User: A lone histidine sits among the mostly hydrophobic residues of a site on a DUF2267 domain-containing protein from Brevundimonas. That protein is the target, and the binder is a helical minibinder of 71 residues.

Target: MSPQTQPTLTFDTLIARAAEAVDLTPGQVRAALTGALGLLDKHADRGPLADLYAALPGAEHAAGSPEARPRGGGLFGGLMKSAGGVSGAAIADAMGALDGMKRIGVDKDDLKRLLPVAREQVTQATGQDLLGDVIRTVPGVGPMLGG

Starting binder: MRELFEEFRRKLRNARNSSERFDAAEDFMRRGAAEYVRQVRNGEPLEPEAEIREYFTTAFAAFLIALFFPN

Modelled complex:
């Protein structure tokens, strides 16, 4: 019989469960969650990220994948390089996130439903708000949550 | 660009929910990026690089909060 009768949450099973919960395709959810992980991997602290990755097999691979990064080789990426150096990188990150939303065909209302659901499913599976802990380490987030 | 960021700051202070926070952050990121590119292309004086980075870092943080923290 199945020794895996209580499946451990993985990135793939999180995708499937979240897609059902918010009525999006698994492809849309994978794209959104992969993009989100890429942004967090770039900006959040390593400790909480490592805890998240250990609890969610597949997430670290997704976060490091080409799909997780803004498309830097297109016309948009060229414009940002032309626009400037260090400031250009911060702007490219912001615009890459917005462009990523457009590419996956998931509108902002869908994302605002999806991402909290994914966060809650990680919390339910692990007993800890690991995704929230990661997000809180992103520069600027802590002060804003105090308000 | 400072004017756009101060507008964003006011919208964020007055936001009642995550939808309003999202809209404020998205608006700044789009309008601020467009303004930056326009200024660079036209050879106009730019605000200090550290301030521009801070503006976008702040807006990006608000964007993440709005997406993951629905209240």
């Amino acid at each position: 019989m199945s020794p895996q009768t209580q499946p451990t949450l993985t990135f793939d099973t999180l995708i499937a469960r979240a897609a059902e919960a918010v009525d999006l395709t698994p492809g849309q959810v994978r794209a959104a969650l992969t993009g989100a992980l890429g942004l967090l991997d770039k900006h959040a602290d390593r400790g909480p990220l490592a805890d998240l990755y250990a609890a969610l097999p597949g997430a670290e691979h997704a976060a490091g994948s080409p799909e997780a990064r803004p498309r830097g080789g297109g016309l948009f990426g060229g414009l940002m390089k032309s626009a400037g150096g260090v400031s250009g990188a911060a702007i490219a990150d912001a615009m890459g996130a917005l462009d990523g939303m457009k590419r996956i065909g998931v509108d902002k209302d869908d994302l605002k439903r999806l991402l909290p659901v994914a966060r809650e499913q990680v919390t339910q599976a692990t007993g800890q708000d690991l995704l929230g802990d990661v997000i809180r380490t992103v520069p600027g987030v802590g002060p804003m949550l105090g308000g | 660009m400072r004017e756009l960021f101060e507008e964003f700051r006011r919208k964020l202070r007055n936001a009642r929910n995550s939808s309003e926070r999202f809209d404020a952050a998205e608006d700044f990121m789009r309008r601020g990026a467009a303004e930056y590119v326009r200024q660079v292309r036209n050879g106009e004086p730019l605000e200090p690089e550290a301030e521009i980075r801070e503006y976008f870092t702040t807006a990006f943080a608000a964007f993440l909060i709005a997406l993951f923290f629905p209240n």

How do the two fit together?

Reply: Every structure and outcome here comes from a model's predictions, with no binding measurements behind it. The binder mainly uses its second and third helices, with its Phe60 against that histidine, the target's His43. Each variant is compared with the template, the most favorable design up to that point, and all mutations are in the binder.

User: What does Arg53Met do, in the third helix?

Reply: Predicted affinity stays about level. Arginine lies against the target's Val86 and methionine does the same, so that contact seems not to need a positive charge. The template is unchanged.

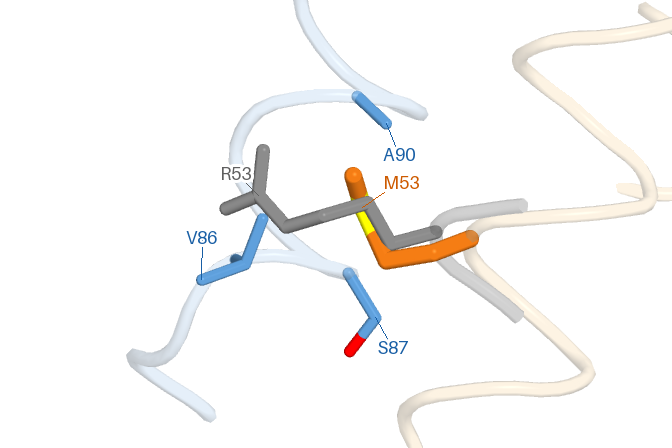
Arg53Met beside the target's Val86, Ser87 and Ala90, with the old side chain gray, the new one orange and target residues blue. In every panel, a dashed line is a polar contact in that particular model; the text counts only contacts that most of the models share.

User: And an aromatic ring there, Arg53Phe?

Reply: It is predicted to bind about as well as the template. The ring keeps the target's Val86 and adds Ala90, while the binder's Thr57 loses the target's Pro139. The extra hydrophobic surface brings no evident gain, and arginine stays.

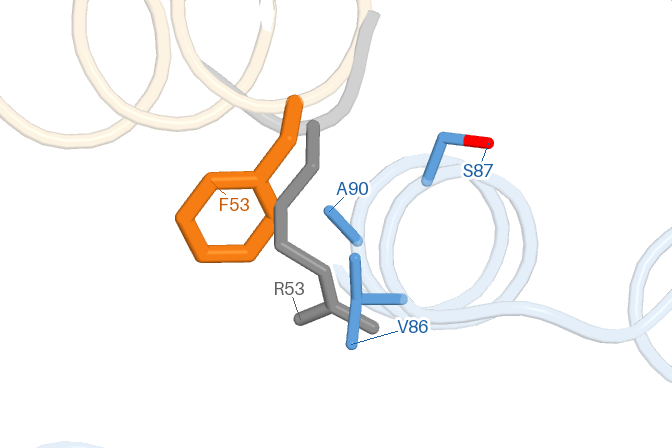
Arg53Phe with the target's Val86, Ser87 and Ala90.

User: What about Leu67Asp, near the end of that helix?

Reply: This is predicted to impair binding severely. Leucine nestles against the target's Leu111 and Leu115, whereas with aspartate the model cannot place the binder reliably, so there are no new contacts to describe. The likely cause is the cost of stripping water from a charged group to put it against leucines.

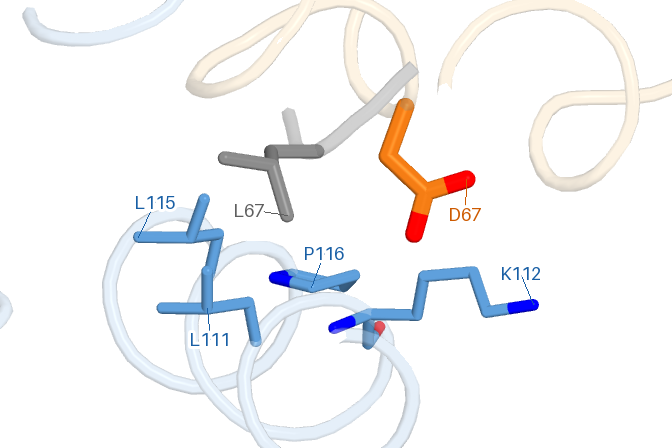
Leu67Asp with the target's Leu111, Lys112, Leu115 and Pro116.

User: How does Leu64Phe fare together with Phe68Leu?

Reply: The pair leaves predicted binding essentially unchanged and is not kept. At binder position 64, phenylalanine retains the target's Val138 and reaches Leu39 and Leu40. At 68, leucine keeps the target's Leu115 and Ile135 and the backbone hydrogen bond to Arg119, and adds contact with Leu131 and Arg119. Both positions remain hydrophobic, though one change could be offsetting the other.

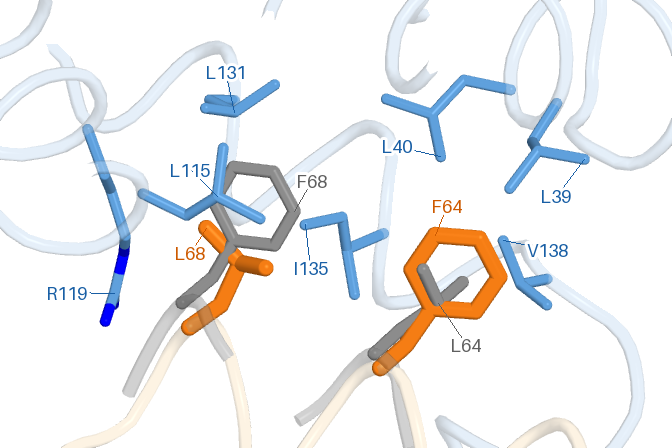
Leu64Phe and Phe68Leu with the target's Leu39, Leu40, Leu115, Arg119, Leu131, Ile135 and Val138.

User: What happens with Ala33Ile, in the second helix, plus Leu64Tyr?

Reply: Predicted affinity falls. Isoleucine adds the target's Ala94 to alanine's contact with Met95, and tyrosine trades the target's Val138 for Leu39. The binder's Phe60 also leaves the target's His43. Extra bulk at 33 or a hydroxyl in hydrophobic surroundings at 64 could be responsible, but this variant cannot separate them.

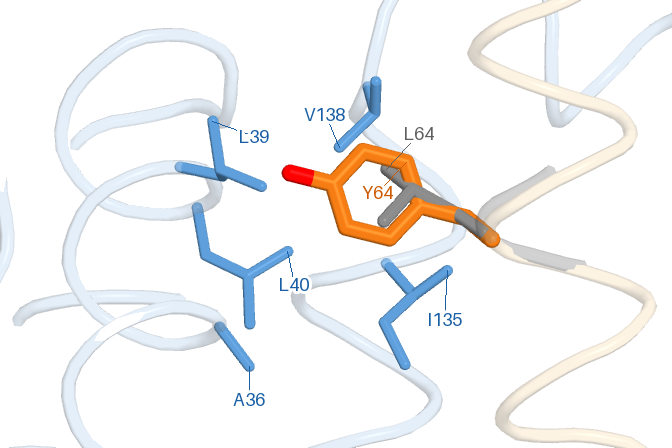
Leu64Tyr with the target's Ala36, Leu39, Leu40, Ile135 and Val138.

User: Suppose Asp23Glu is combined with Arg53Phe?

Reply: There is no appreciable change in predicted binding. Glutamate makes the same salt bridge to the target's Lys108 as aspartate, and phenylalanine again touches the target's Val86 and Ala90. Since Arg53Phe is neutral alone, either acid appears to serve at binder position 23. The starting design remains the template.

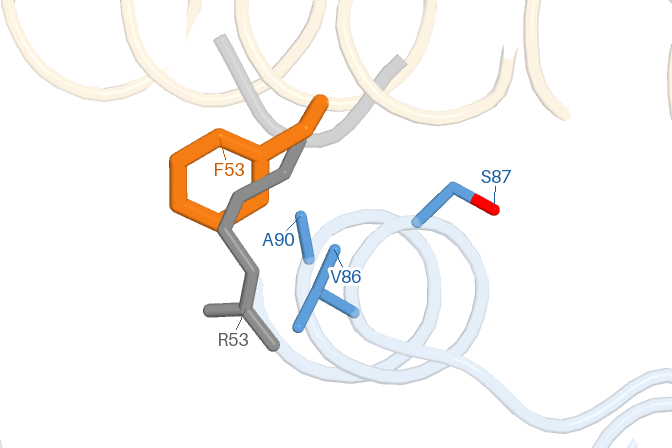
Arg53Phe with the target's Val86, Ser87 and Ala90.

User: What does Ser19Asp do, at the start of the second helix?

Reply: It is predicted to improve binding. Serine's hydrogen bond to the target's Lys112 becomes a salt bridge. Pairing the lysine with a full negative charge plausibly accounts for the gain, and this variant becomes the template.

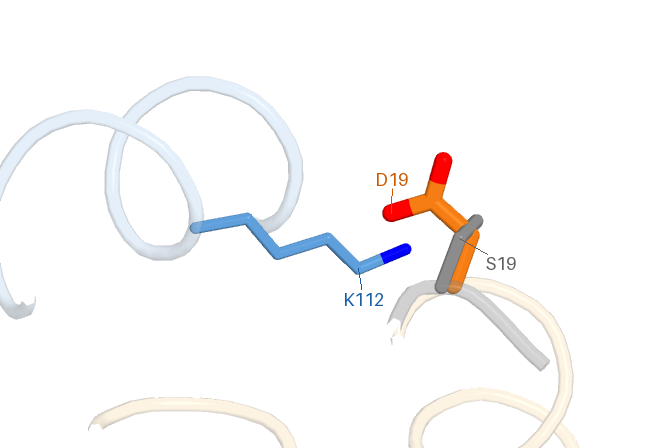
Ser19Asp with the target's Lys112.

User: And Ala33Ser?

Reply: Predicted affinity rises sharply, and the serine is carried forward. In the current template's model, the binder's Ala33 lies against the target's Phe76 rather than Met95. Serine keeps Phe76 and adds Met80. The binder's Tyr36 gains a hydrogen bond to the backbone of the target's Leu79, and the binder's Phe22 and Phe56 pick up the target's Leu98 and Ser87, respectively. Serine itself shows no hydrogen bond to the target, so the benefit may come from how this helix settles.

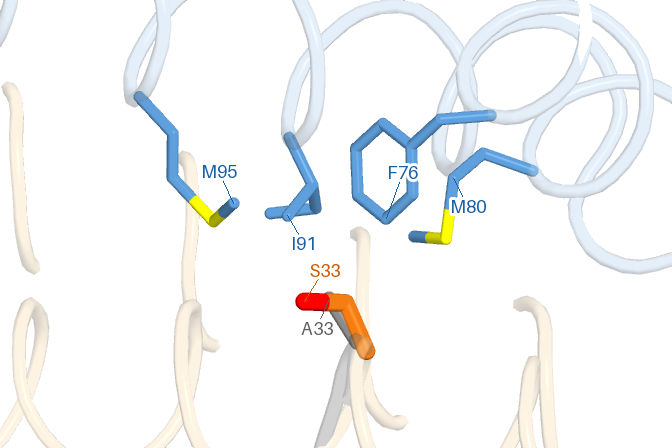
Ala33Ser with the target's Phe76, Met80, Ile91 and Met95.

User: What comes of Ala62Ile with Leu64Pro?

Reply: This variant is predicted to bind much worse. Isoleucine touches the target's Met144 just as alanine does. Leucine at 64 now spans the target's Ile135 and Val138, and proline holds only Ile135. Proline lacks the backbone hydrogen that a residue within a helix normally donates, making it the likelier culprit, although its effect is not isolated.

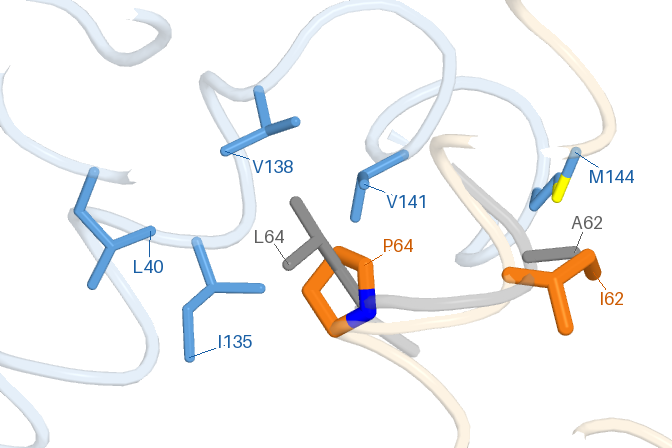
Ala62Ile and Leu64Pro with the target's Leu40, Ile135, Val138, Val141 and Met144.

User: What about Leu64Ile alone?

Reply: Predicted affinity drops steeply. Isoleucine meets the target's Leu39 and Val141 in place of Ile135 and Val138, and the binder's second helix loses contacts with the target's Leu98, Met95 and Lys112. The two side chains are isomers, which points to shape. Isoleucine branches right beside the backbone, and that may fit this spot poorly and shift the binder.

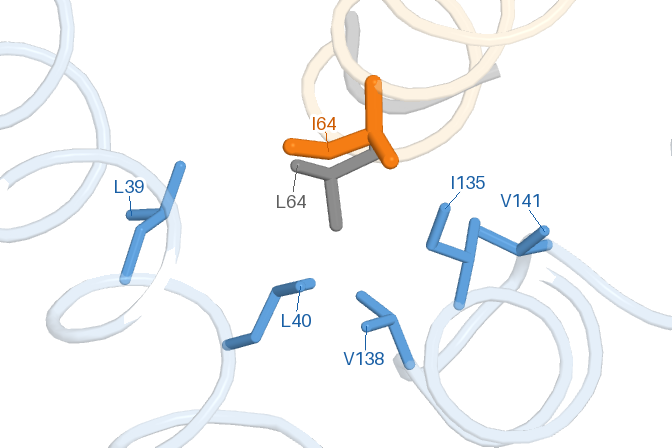
Leu64Ile with the target's Leu39, Leu40, Ile135, Val138 and Val141.

User: How do Arg13Glu, in the first helix, and Ala50Pro, early in the third, turn out?

Reply: Together they are predicted to improve binding, and both enter the template. Neither position makes lasting contact with the target before or after. Elsewhere, the binder's Val37 gains the target's Met80, and the binder's Glu49 meets the target's Gly84 and hydrogen bonds to the Gly85 backbone, while the binder's Tyr36 and Thr57 lose hydrogen bonds. Proline is often comfortable at the start of a helix, so an indirect effect is plausible. The contacts do not clearly explain the gain, and neither mutation can be credited alone.

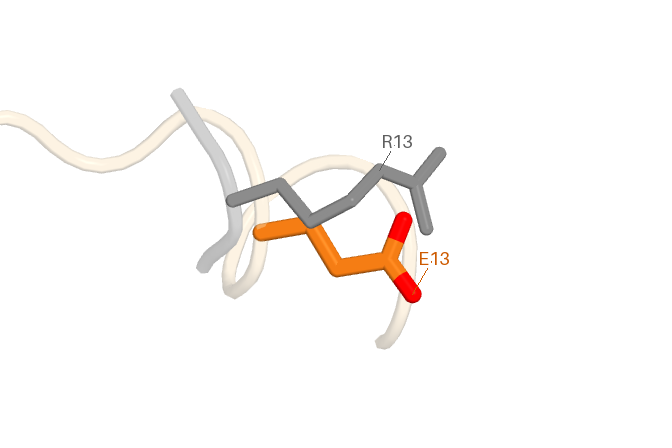
Arg13Glu, with no target residue near enough to be drawn.

User: What does Arg41Gln do, toward the end of the second helix?

Reply: The variant is predicted to bind much like the template, which stays. Arginine only grazes the target's Leu75 and Leu79, while glutamine rests more firmly on Leu79. Some contacts with the target's Gly84 and Gly85 disappear, perhaps cancelling any benefit.

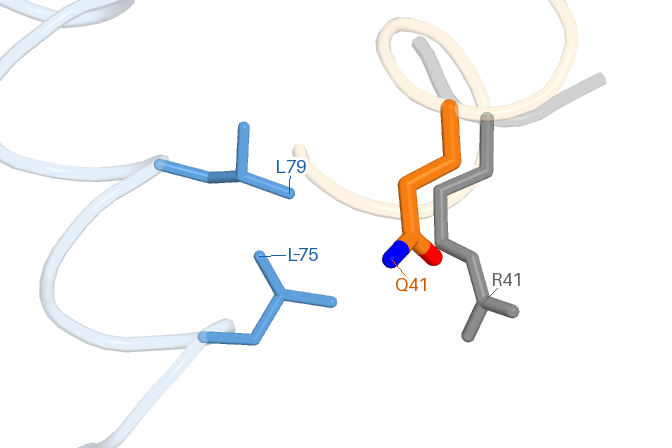
Arg41Gln with the target's Leu75 and Leu79.

User: And Ser33Asn?

Reply: It is predicted to impair binding. Asparagine gives up serine's contacts with the target's Phe76 and Met80 and lies against Met95 instead. The binder's Val37 loses Met80 too. Both side chains are polar, so the larger amide probably fits less well where serine sits.

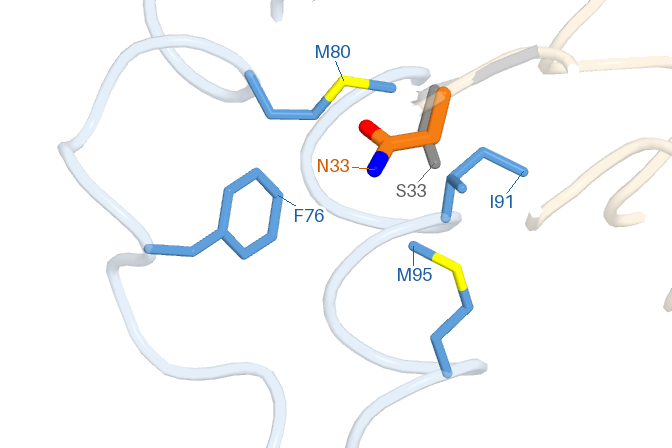
Ser33Asn with the target's Phe76, Met80, Ile91 and Met95.

User: What about Met29Leu with Arg53Asn?

Reply: The combination is predicted to bind worse. Leucine keeps the target's Ile91 and Ala94 but lacks methionine's contact with Met95. Asparagine hydrogen bonds to the target's Ser87, replacing arginine's contact, which in this template is with Gly84. Earlier changes at binder position 53 are neutral, casting some suspicion on the shorter side chain at 29, but asparagine is also a poor helix former and either could be at fault.

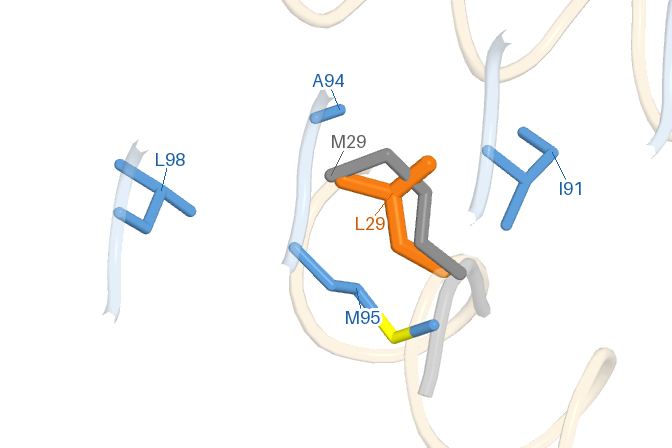
Met29Leu with the target's Ile91, Ala94, Met95 and Leu98.

User: What if the charge is reversed, with Arg53Glu?

Reply: Predicted affinity holds roughly steady, and the template keeps its arginine. Glutamate leaves the target's Gly84 and just brushes Ser87. The binder's Glu49 loses its hold on the target's Gly84 and Gly85, while the binder's Tyr36 gains contacts with the target's Ala83 and Gly84. This loop seems to accept several arrangements.

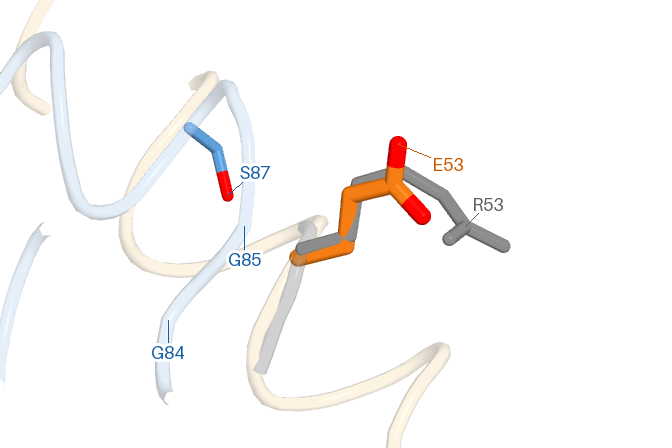
Arg53Glu with the target's Gly84, Gly85 and Ser87.

User: And Phe68Glu?

Reply: A large fall in affinity is predicted. Glutamate keeps the target's Leu115 and Ile135 and the backbone hydrogen bond to Arg119, but loses Leu131. It forms no salt bridge with Arg119, so its charge probably sits uncompensated among hydrophobic side chains. That fits with leucine being tolerated here alongside Leu64Phe.

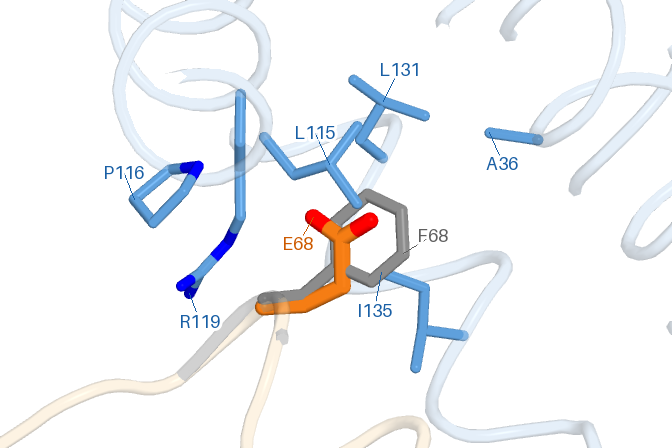
Phe68Glu with the target's Ala36, Leu115, Pro116, Arg119, Leu131 and Ile135.

User: Which design comes out on top overall?

Reply: The one carrying Arg13Glu, Ser19Asp, Ala33Ser and Ala50Pro. It is predicted to bind far better than the starting design, and the model is confident about its interface.

Final binder: MRELFEEFRRKLENARNSDERFDAAEDFMRRGSAEYVRQVRNGEPLEPEPEIREYFTTAFAAFLIALFFPN

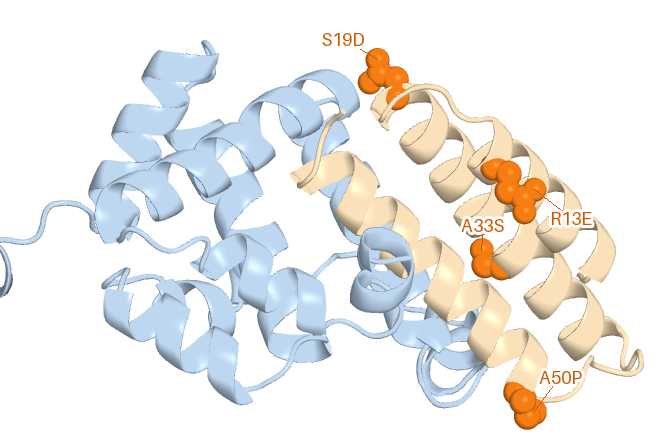
The whole final complex, with the target pale blue, the binder pale orange and side chains that differ from the start as orange spheres.

User: So what does this target want from a binder?

Reply: The predictions favor a hydrophobic third helix, with the binder's Leu64, Leu67 and Phe68 covering the target's Leu111, Leu115, Leu131, Ile135 and Val138. The binder's Phe56, Phe60, Phe63, Ile65 and Phe69 extend that surface, though no variant tests them.

On the second helix, they favor acids at 19 and 23 to meet the target's Lys112 and Lys108, a small serine at 33 against the target's Phe76 and Met80, and tentatively methionine at 29. The binder's Glu13 and Pro50 are favored as a pair, while 41 and 53 appear to leave some freedom.

They argue against acids at binder positions 67 and 68, isoleucine and probably proline at 64, and side chains larger than serine at 33.